Scientist: The target is an EthD family reductase from Actinomycetes: MSYRVIVGYRQPSDPAAFDEYFRTTHVPITSRMPGIVRMSAGRTESFDGSTPEFYEVAQILFESKDSAVAAVGSPEGQAAAADIGNFADGGFVILFSPEEVSFP

The starting design is a 79-residue minibinder: SEEEVEKAIEELEEVLEEMEEIIEENAGKKLSKKTKERLKSLKEKQVMLKLKILVAGILSKDQEFAAKIHQAAQKLLAQ

In silico complex, binder last:
């Protein structure tokens, strides 16, 4: 069963600095993790103009829970997690979620 | 919280100790299915506890506490 590692980043103090670092530095570091099937990320939107709880959401898809655990436990995964402290000053959460429902 | 992190560090120490005991008790032997599943569960806990401790250090506003967390995690990783 496919498995997701989801990171929700809360509102940073400097959104432009967050955006630049995330896309130019953090994403390349994250891409070195073994077993990534797909990675996607994007800023959140609000339909009522309010500030969303999360500023940016990233999702990393793996073939299995075992693959996700191996990636997180790898030197590359540890480096990616440690790098979050370099840009996510607003805080963040990490979710571990089996893909129990998916389509297509 | 500091209490939750200290509990996570203690739990990580227990996980590492149990893994070491299993490895020593089964040195040179083929592992049973039950023992393989227990080791797998312990390895999963180890990874998640290490991550929890690392994340707590990153999120801490107290630099002295964050340094203490990182030092404890590094000591456990050297095992």

Where do they meet?

Colleague: On a largely nonpolar target surface, formed by the helical stretch from Lys65 to Ala82 and the strand residues Phe92, Ile94 and Phe96. The binder lays its second helix and the following loop across it. All structures and binding effects here are inferred by computation, not observed.

Scientist: In the first trial, binder Lys40 starts out salt-bridged to target Asp66, Val47 rests on target Val69, Val72 and Gly73, and loop residue Ile58 meets target Ala82 and Phe92. Does Lys40→His/Val47→Met/Ile58→Lys weaken or strengthen binding?

Colleague: It weakens predicted binding, with no reliable pose emerging. Histidine probably sustains the salt bridge poorly, while lysine brings charge to a nonpolar patch.

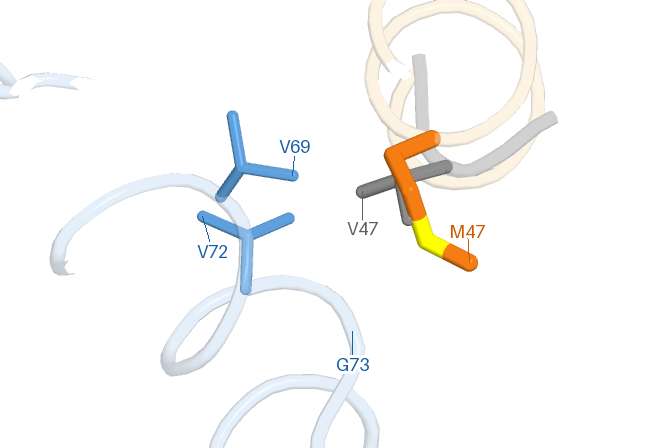
Val47→Met beside target Val69, Val72 and Gly73, with the old side chain gray, the new one orange and target residues blue. Only one of the repeated predictions is pictured each time, with dashes for its possible hydrogen bonds; the text counts only contacts that most of the models share.

Scientist: Is Lys7→Glu/Lys50→Phe/Ile58→Leu/Phe65→Leu a downgrade from the running best? Of these binder residues, only Ile58 steadily touches the target.

Colleague: Yes, a predicted downgrade, with an uncertain placement. Leucine's different branching might fit Phe92 less well, but no substitution is isolated.

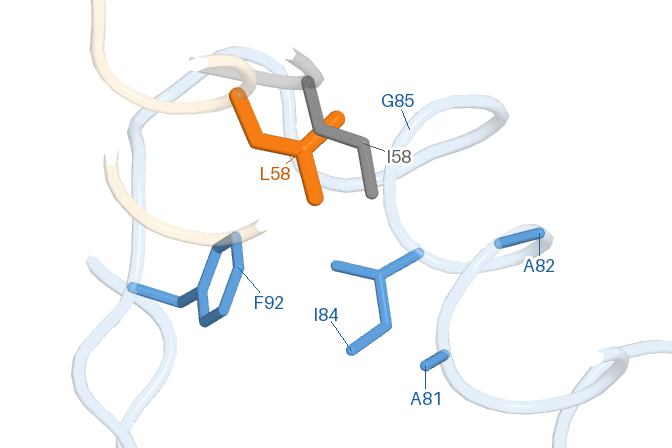
Ile58→Leu near target Ala82, Gly85 and Phe92.

Scientist: How's binding affected by Lys40→Asn/Val47→Ala/Ile58→Met, which revisits the salt bridge and those two nonpolar contacts?

Colleague: Negatively, in the prediction, and no clear pose forms. Asparagine lacks the charge to pair with target Asp66, and alanine offers less packing surface, so the losses may add up.

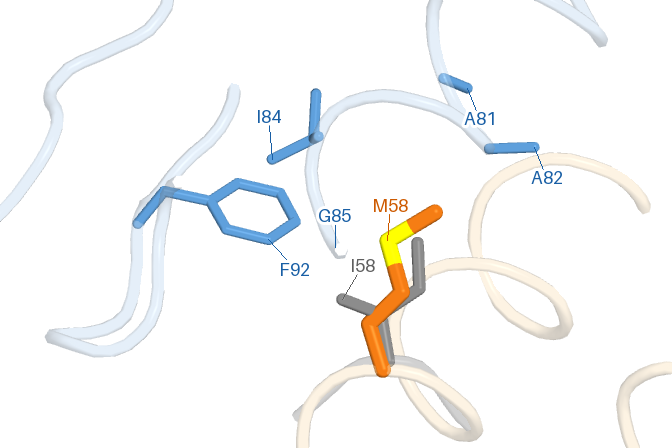
Ile58→Met near target Ala82, Gly85 and Phe92.

Scientist: Binder Glu44 pairs with target Lys65, and Leu54 covers target Ala81 and Ala82. What happens to affinity with Glu44→Tyr/Val47→Trp/Leu54→Val?

Colleague: Predicted affinity falls, and the docking is unresolved. Tyrosine gives up the charge pair, tryptophan may crowd the target helix, and valine may fall short of the alanines.

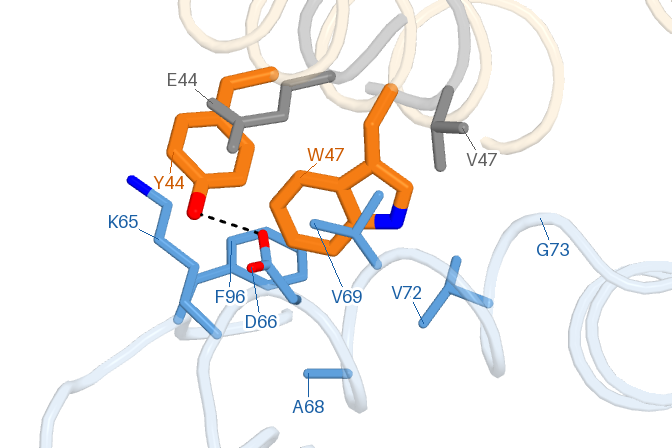
Val47→Trp and Glu44→Tyr near target Lys65, Val69 and Val72.

Scientist: Binder Leu59 sits beside Ile58, against target Gly91 and Phe92, while Ile69 in the third helix has no steady contact. Is Ile58→Phe/Leu59→Gln/Ile69→Leu better, worse or the same?

Colleague: Worse, as modelled, without a dependable pose. A rigid ring and a polar amide may suit the Phe92 patch less well than the original aliphatic pair.

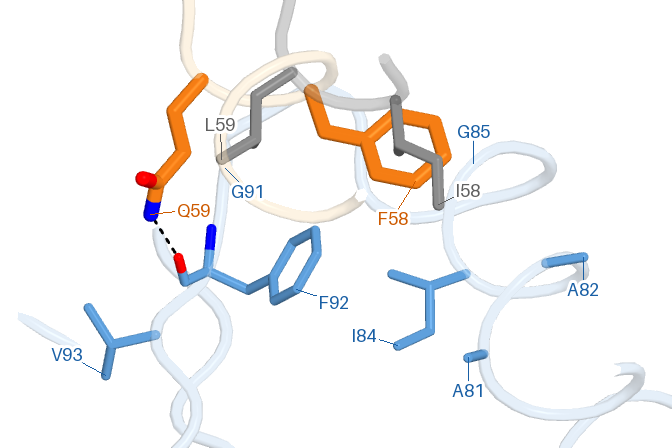
Ile58→Phe and Leu59→Gln near target Ala82, Gly91 and Phe92.

Scientist: Binder Leu51 lies on target Ile94 and Phe96, amid the nonpolar contacts of Val47, Leu54 and Leu59. Would Val47→Leu/Leu51→Ile/Leu54→Val/Leu59→Phe strengthen the grip?

Colleague: No, the predicted grip weakens and the placement is doubtful. All four stay hydrophobic, which suggests that shape matters too. Isoleucine and valine, branched near the backbone, also favor helices less than leucine does.

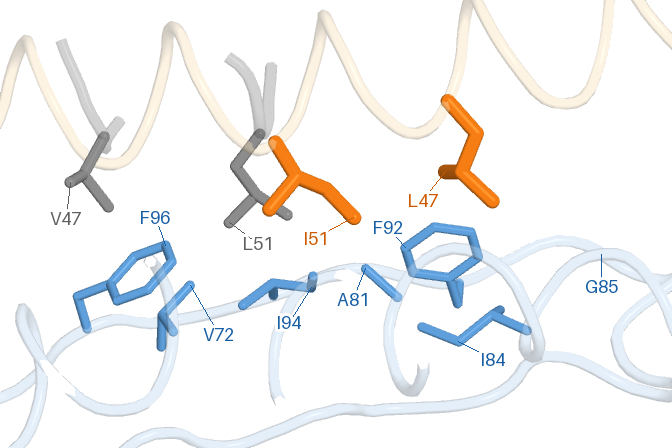
Leu51→Ile and Val47→Leu near target Val72, Ile94 and Phe96.

Scientist: Binder Val55 touches target Phe92, whereas Val5 and Ala78, in the first and third helices, have no steady contact. Does Val5→Ile/Val55→Ser/Ala78→Glu weaken or strengthen binding?

Colleague: It strengthens predicted binding, and all three carry forward into the running best. Ser55 still touches Phe92, Ile58 gains target Gly85, and the other two new residues stay off the interface. The smaller serine may let the loop settle closer, though the credit can't be assigned.

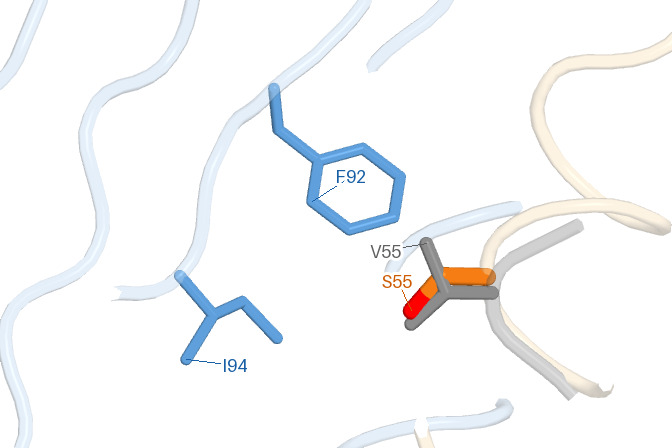
Val55→Ser beside target Phe92 and Ile94.

Scientist: Binder Met48 rests on target Phe96, and Ser55, Ile58 and Leu59 gather around Phe92. Should Met48→Trp/Ser55→Trp/Ile58→Val/Leu59→Tyr be considered a downgrade?

Colleague: Yes, a large predicted downgrade, with no convincing pose. Three bulky rings probably need more room than the target's strands leave.

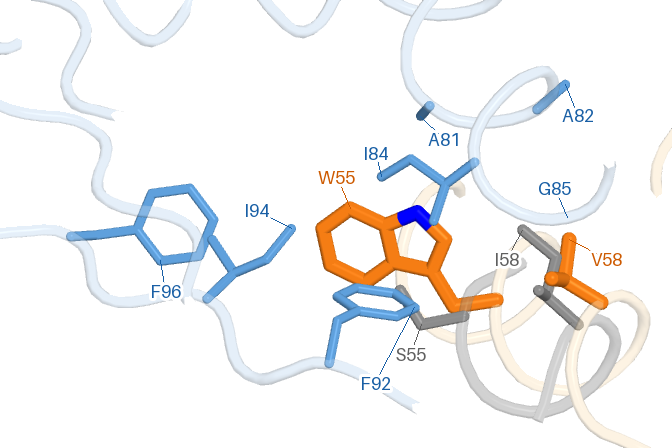
Ser55→Trp and Ile58→Val near target Gly85, Phe92 and Ile94.

Scientist: Besides its salt bridge, binder Glu44 now touches target Val69 and lies near the like-charged Asp66. Val47 still meets the target helix, and Ile58 meets Gly85 and Phe92. How's binding affected by Glu44→Phe/Val47→Tyr/Ile58→Val?

Colleague: Very negatively, by prediction, leaving no trustworthy pose. Any relief from repulsion seems outweighed, perhaps by the lost salt bridge and crowding from two rings.

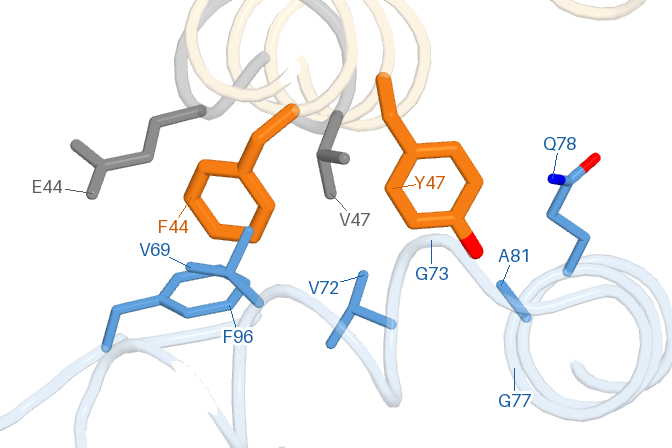
Val47→Tyr and Glu44→Phe, overlaid on the earlier pose, near target Val69, Val72 and Gly73.

Scientist: Binder loop residue Lys61 grazes target Asp89. What happens to affinity with Lys40→Arg/Leu54→Tyr/Leu59→Val/Lys61→Ser, which also alters the Asp66 bridge and the packing on Ala81, Ala82 and Phe92?

Colleague: Computed affinity falls, and the binder finds no definite position. Arginine keeps the charge, so tyrosine's bulk or valine's shorter reach seems the likelier cause.

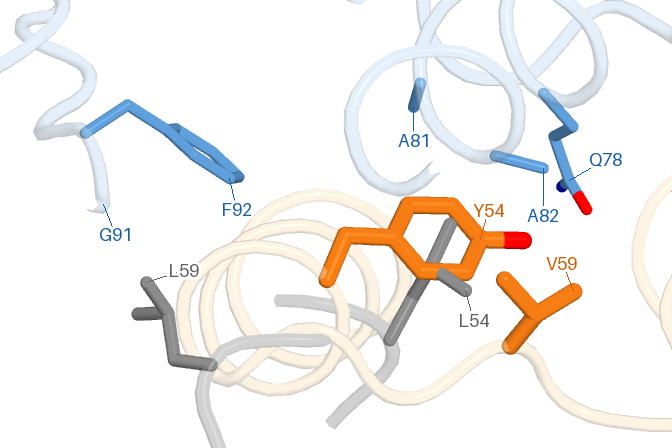
Leu54→Tyr and Leu59→Val near target Ala81, Ala82 and Phe92.

Scientist: Is Lys40→Glu/Met48→Val/Ile58→Val/Lys61→Tyr better, worse or the same? The old residues meet target Asp66, Phe96, Phe92 and, faintly, Asp89, respectively.

Colleague: Much worse in the prediction, with the pose undetermined. Glutamate would repel Asp66 where lysine attracts it, and both valines trim the packing surface.

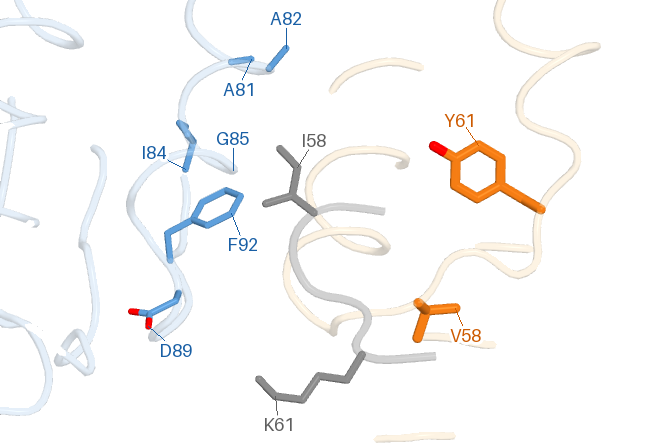
Ile58→Val and Lys61→Tyr, overlaid on the earlier pose, near target Gly85, Asp89 and Phe92.

Scientist: Would Ile5→Val/Lys7→Glu/Leu59→Lys strengthen the grip? Only Leu59 touches the target, at Gly91 and Phe92.

Colleague: No, the modelled grip weakens, and the binder shifts. None of the new residues makes steady contact. Binder Lys50, Leu51 and Leu54 gain target Gln78, Val72 and Phe92, respectively, but Val47 loses Gly73, Leu54 loses Ala82 and Ile58 loses Gly85. Lysine probably prefers water to the nonpolar patch, loosening the loop.

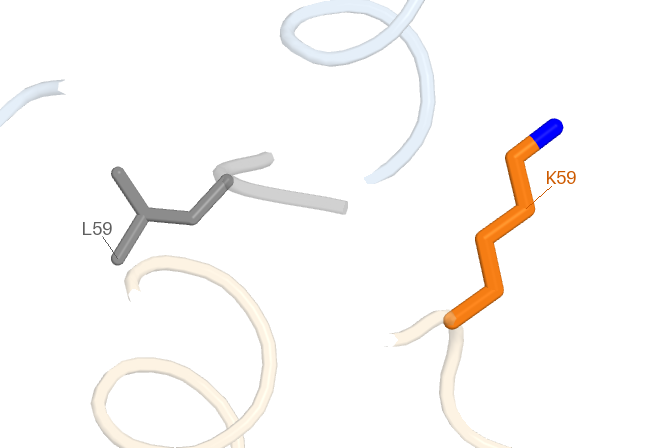
Leu59→Lys, with the old binder overlaid on the new pose and no target residue close enough to draw.

Scientist: Does Met48→Ala/Ser55→Asp/Lys61→Glu weaken or strengthen binding? These binder positions face target Phe96, Phe92 and, loosely, Asp89.

Colleague: It weakens predicted binding greatly, and no credible pose remains. Alanine likely leaves a gap, aspartate is costly to bury against a ring, and glutamate may repel Asp89.

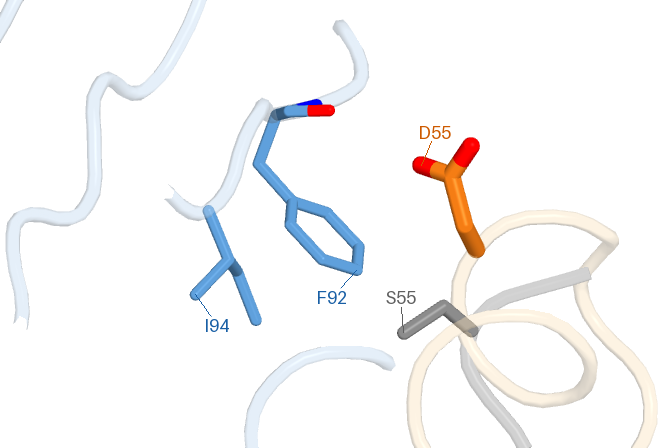
Ser55→Asp beside target Phe92 and Ile94.

Scientist: Is Glu44→Gln/Val47→Tyr/Leu54→Tyr/Ser55→Leu a downgrade? It replaces the binder's contacts with target Lys65, Val72, the alanine pair and Phe92.

Colleague: Yes, a steep predicted downgrade, with no settled arrangement. Glutamine removes a charge pair, and three larger side chains may hold the helix off the surface.

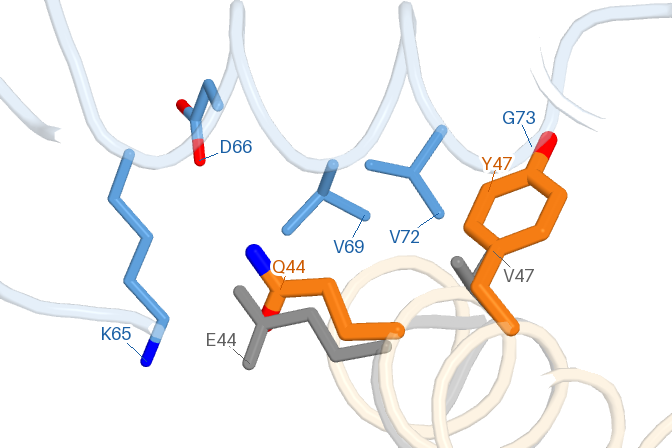
Val47→Tyr and Glu44→Gln, overlaid on the earlier pose, near target Lys65, Val69 and Val72.

Scientist: How's binding affected by Met48→Ile/Ser55→Glu/Leu77→Asn? The first two touch target Phe96 and Phe92, while Leu77, in the third helix, has no steady contact.

Colleague: Very negatively, as computed, and the pose is unreliable. Again an acid would face Phe92, and asparagine might also destabilize the binder's own helix.

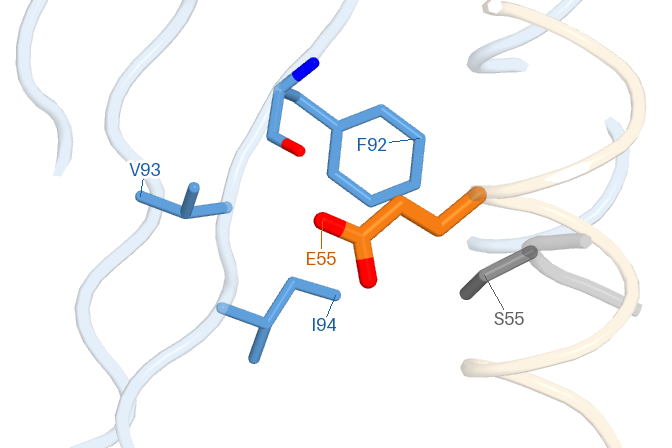
Ser55→Glu near target Phe92, Val93 and Ile94.

Scientist: What happens to affinity with Met48→Glu/Ser55→Gly/Phe65→Lys? It changes the same two contacts, plus a third-helix residue off the interface.

Colleague: Predicted affinity falls, with no secure placement. Glutamate is a poor partner for target Phe96, and glycine may make the helix too flexible.

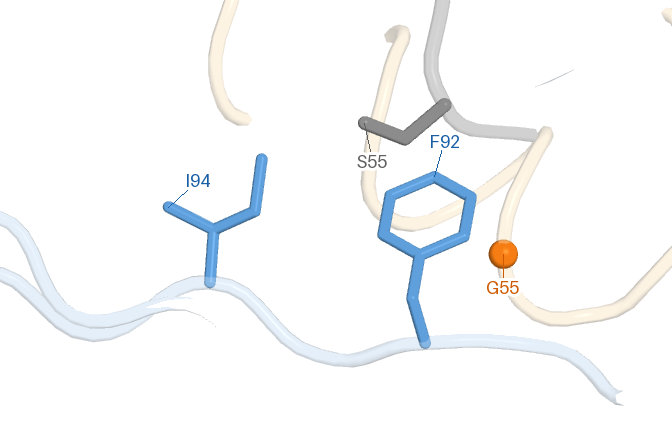
Ser55→Gly, overlaid on the earlier pose, beside target Phe92 and Ile94.

Scientist: Is Lys50→Phe/Phe65→Lys/Ala66→Asp/Ile69→Leu better, worse or the same? None of these binder residues, one in the second helix and three in the third, steadily touches the target.

Colleague: Much better, by prediction, and all four join the running best. The pose shifts, with binder Phe50 lying against target Gln78 and Ala81, and binder Asp66 brushing Gln78. The binder's Lys65 and Leu69 make no steady contact. Its Gln63 gains a hydrogen bond to the Gln78 backbone, and Glu44 adds packing on target Lys65. Val47 trades target Val69 and Gly73 for Phe96, which Met48 releases.

The new ring plausibly extends the nonpolar face. Yet Lys50→Phe, Phe65→Lys and Ile69→Leu each appear in an earlier, poorer variant, so their value may depend on the accompanying substitutions.

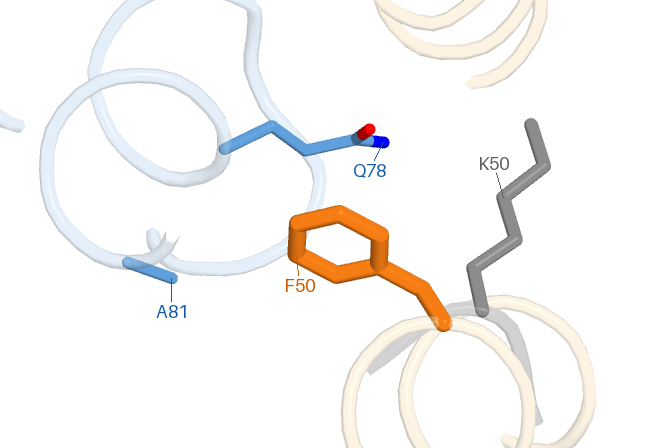
Lys50→Phe beside target Gln78 and Ala81.

Scientist: Binder Phe50 and Gln63 now hold target Gln78, Leu51 meets Val72, Ile94 and Phe96, and Leu54 covers the alanine pair. Would Phe50→Asn/Leu51→Gly/Leu54→Lys/Gln63→Tyr strengthen the grip?

Colleague: No, the predicted grip weakens sharply, and no firm pose survives. Much of the central nonpolar surface disappears, and tyrosine probably cannot reproduce glutamine's hydrogen bond.

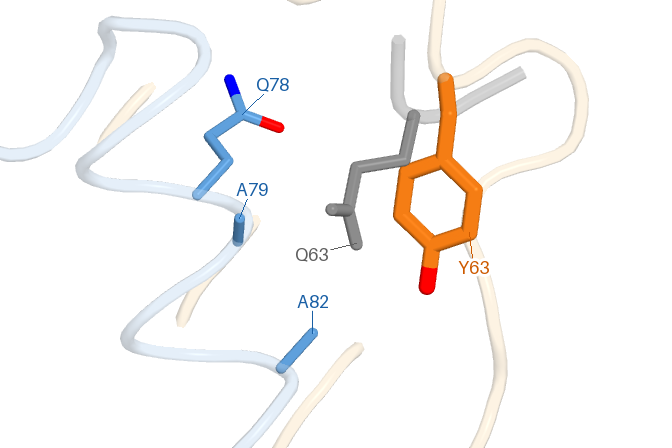
Gln63→Tyr, overlaid on the earlier pose, near target Gln78, Ala79 and Ala82.

Scientist: Which design comes out best overall?

Colleague: The one combining Val5→Ile/Val55→Ser/Ala78→Glu with Lys50→Phe/Phe65→Lys/Ala66→Asp/Ile69→Leu. It is predicted to bind far better than the start, with a confidently modelled interface: SEEEIEKAIEELEEVLEEMEEIIEENAGKKLSKKTKERLKSLKEKQVMLFLKILSAGILSKDQEKDAKLHQAAQKLLEQ

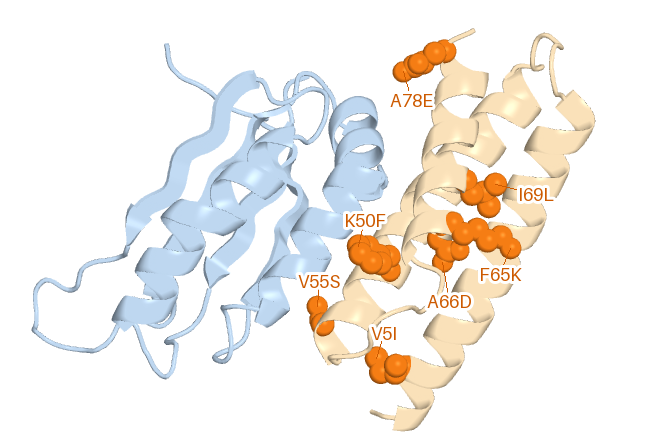
The final complex, with the target pale blue, the binder pale orange and side chains that differ from the start as orange spheres.

Scientist: So what does this target want from a binder?

Colleague: The predictions favor a closely fitted nonpolar face on the second helix: compact Val47 and Leu51 against target Val72 and Phe96, with Leu51 also reaching Ile94, aromatic Phe50 on Gln78 and Ala81, and Leu54 over Ala81 and Ala82. At the edge, they favor positive Lys40 opposite target Asp66 and negative Glu44 opposite target Lys65.

The third helix adds backbone hydrogen bonds, from binder Gln63 to target Gln78 and from His70 to target Val69. Its Ala67 and Gln71 rest on target Pro75, and Gln74 on target Ala70. The binder's early contacts with Phe92 are no longer among the main ones.

The predictions disfavor large rings at binder positions 44, 47 and 54, acids at 48 and 55, charge in place of the central leucines, and broken salt bridges. Since every trial changes several residues, these preferences are inferred from combinations.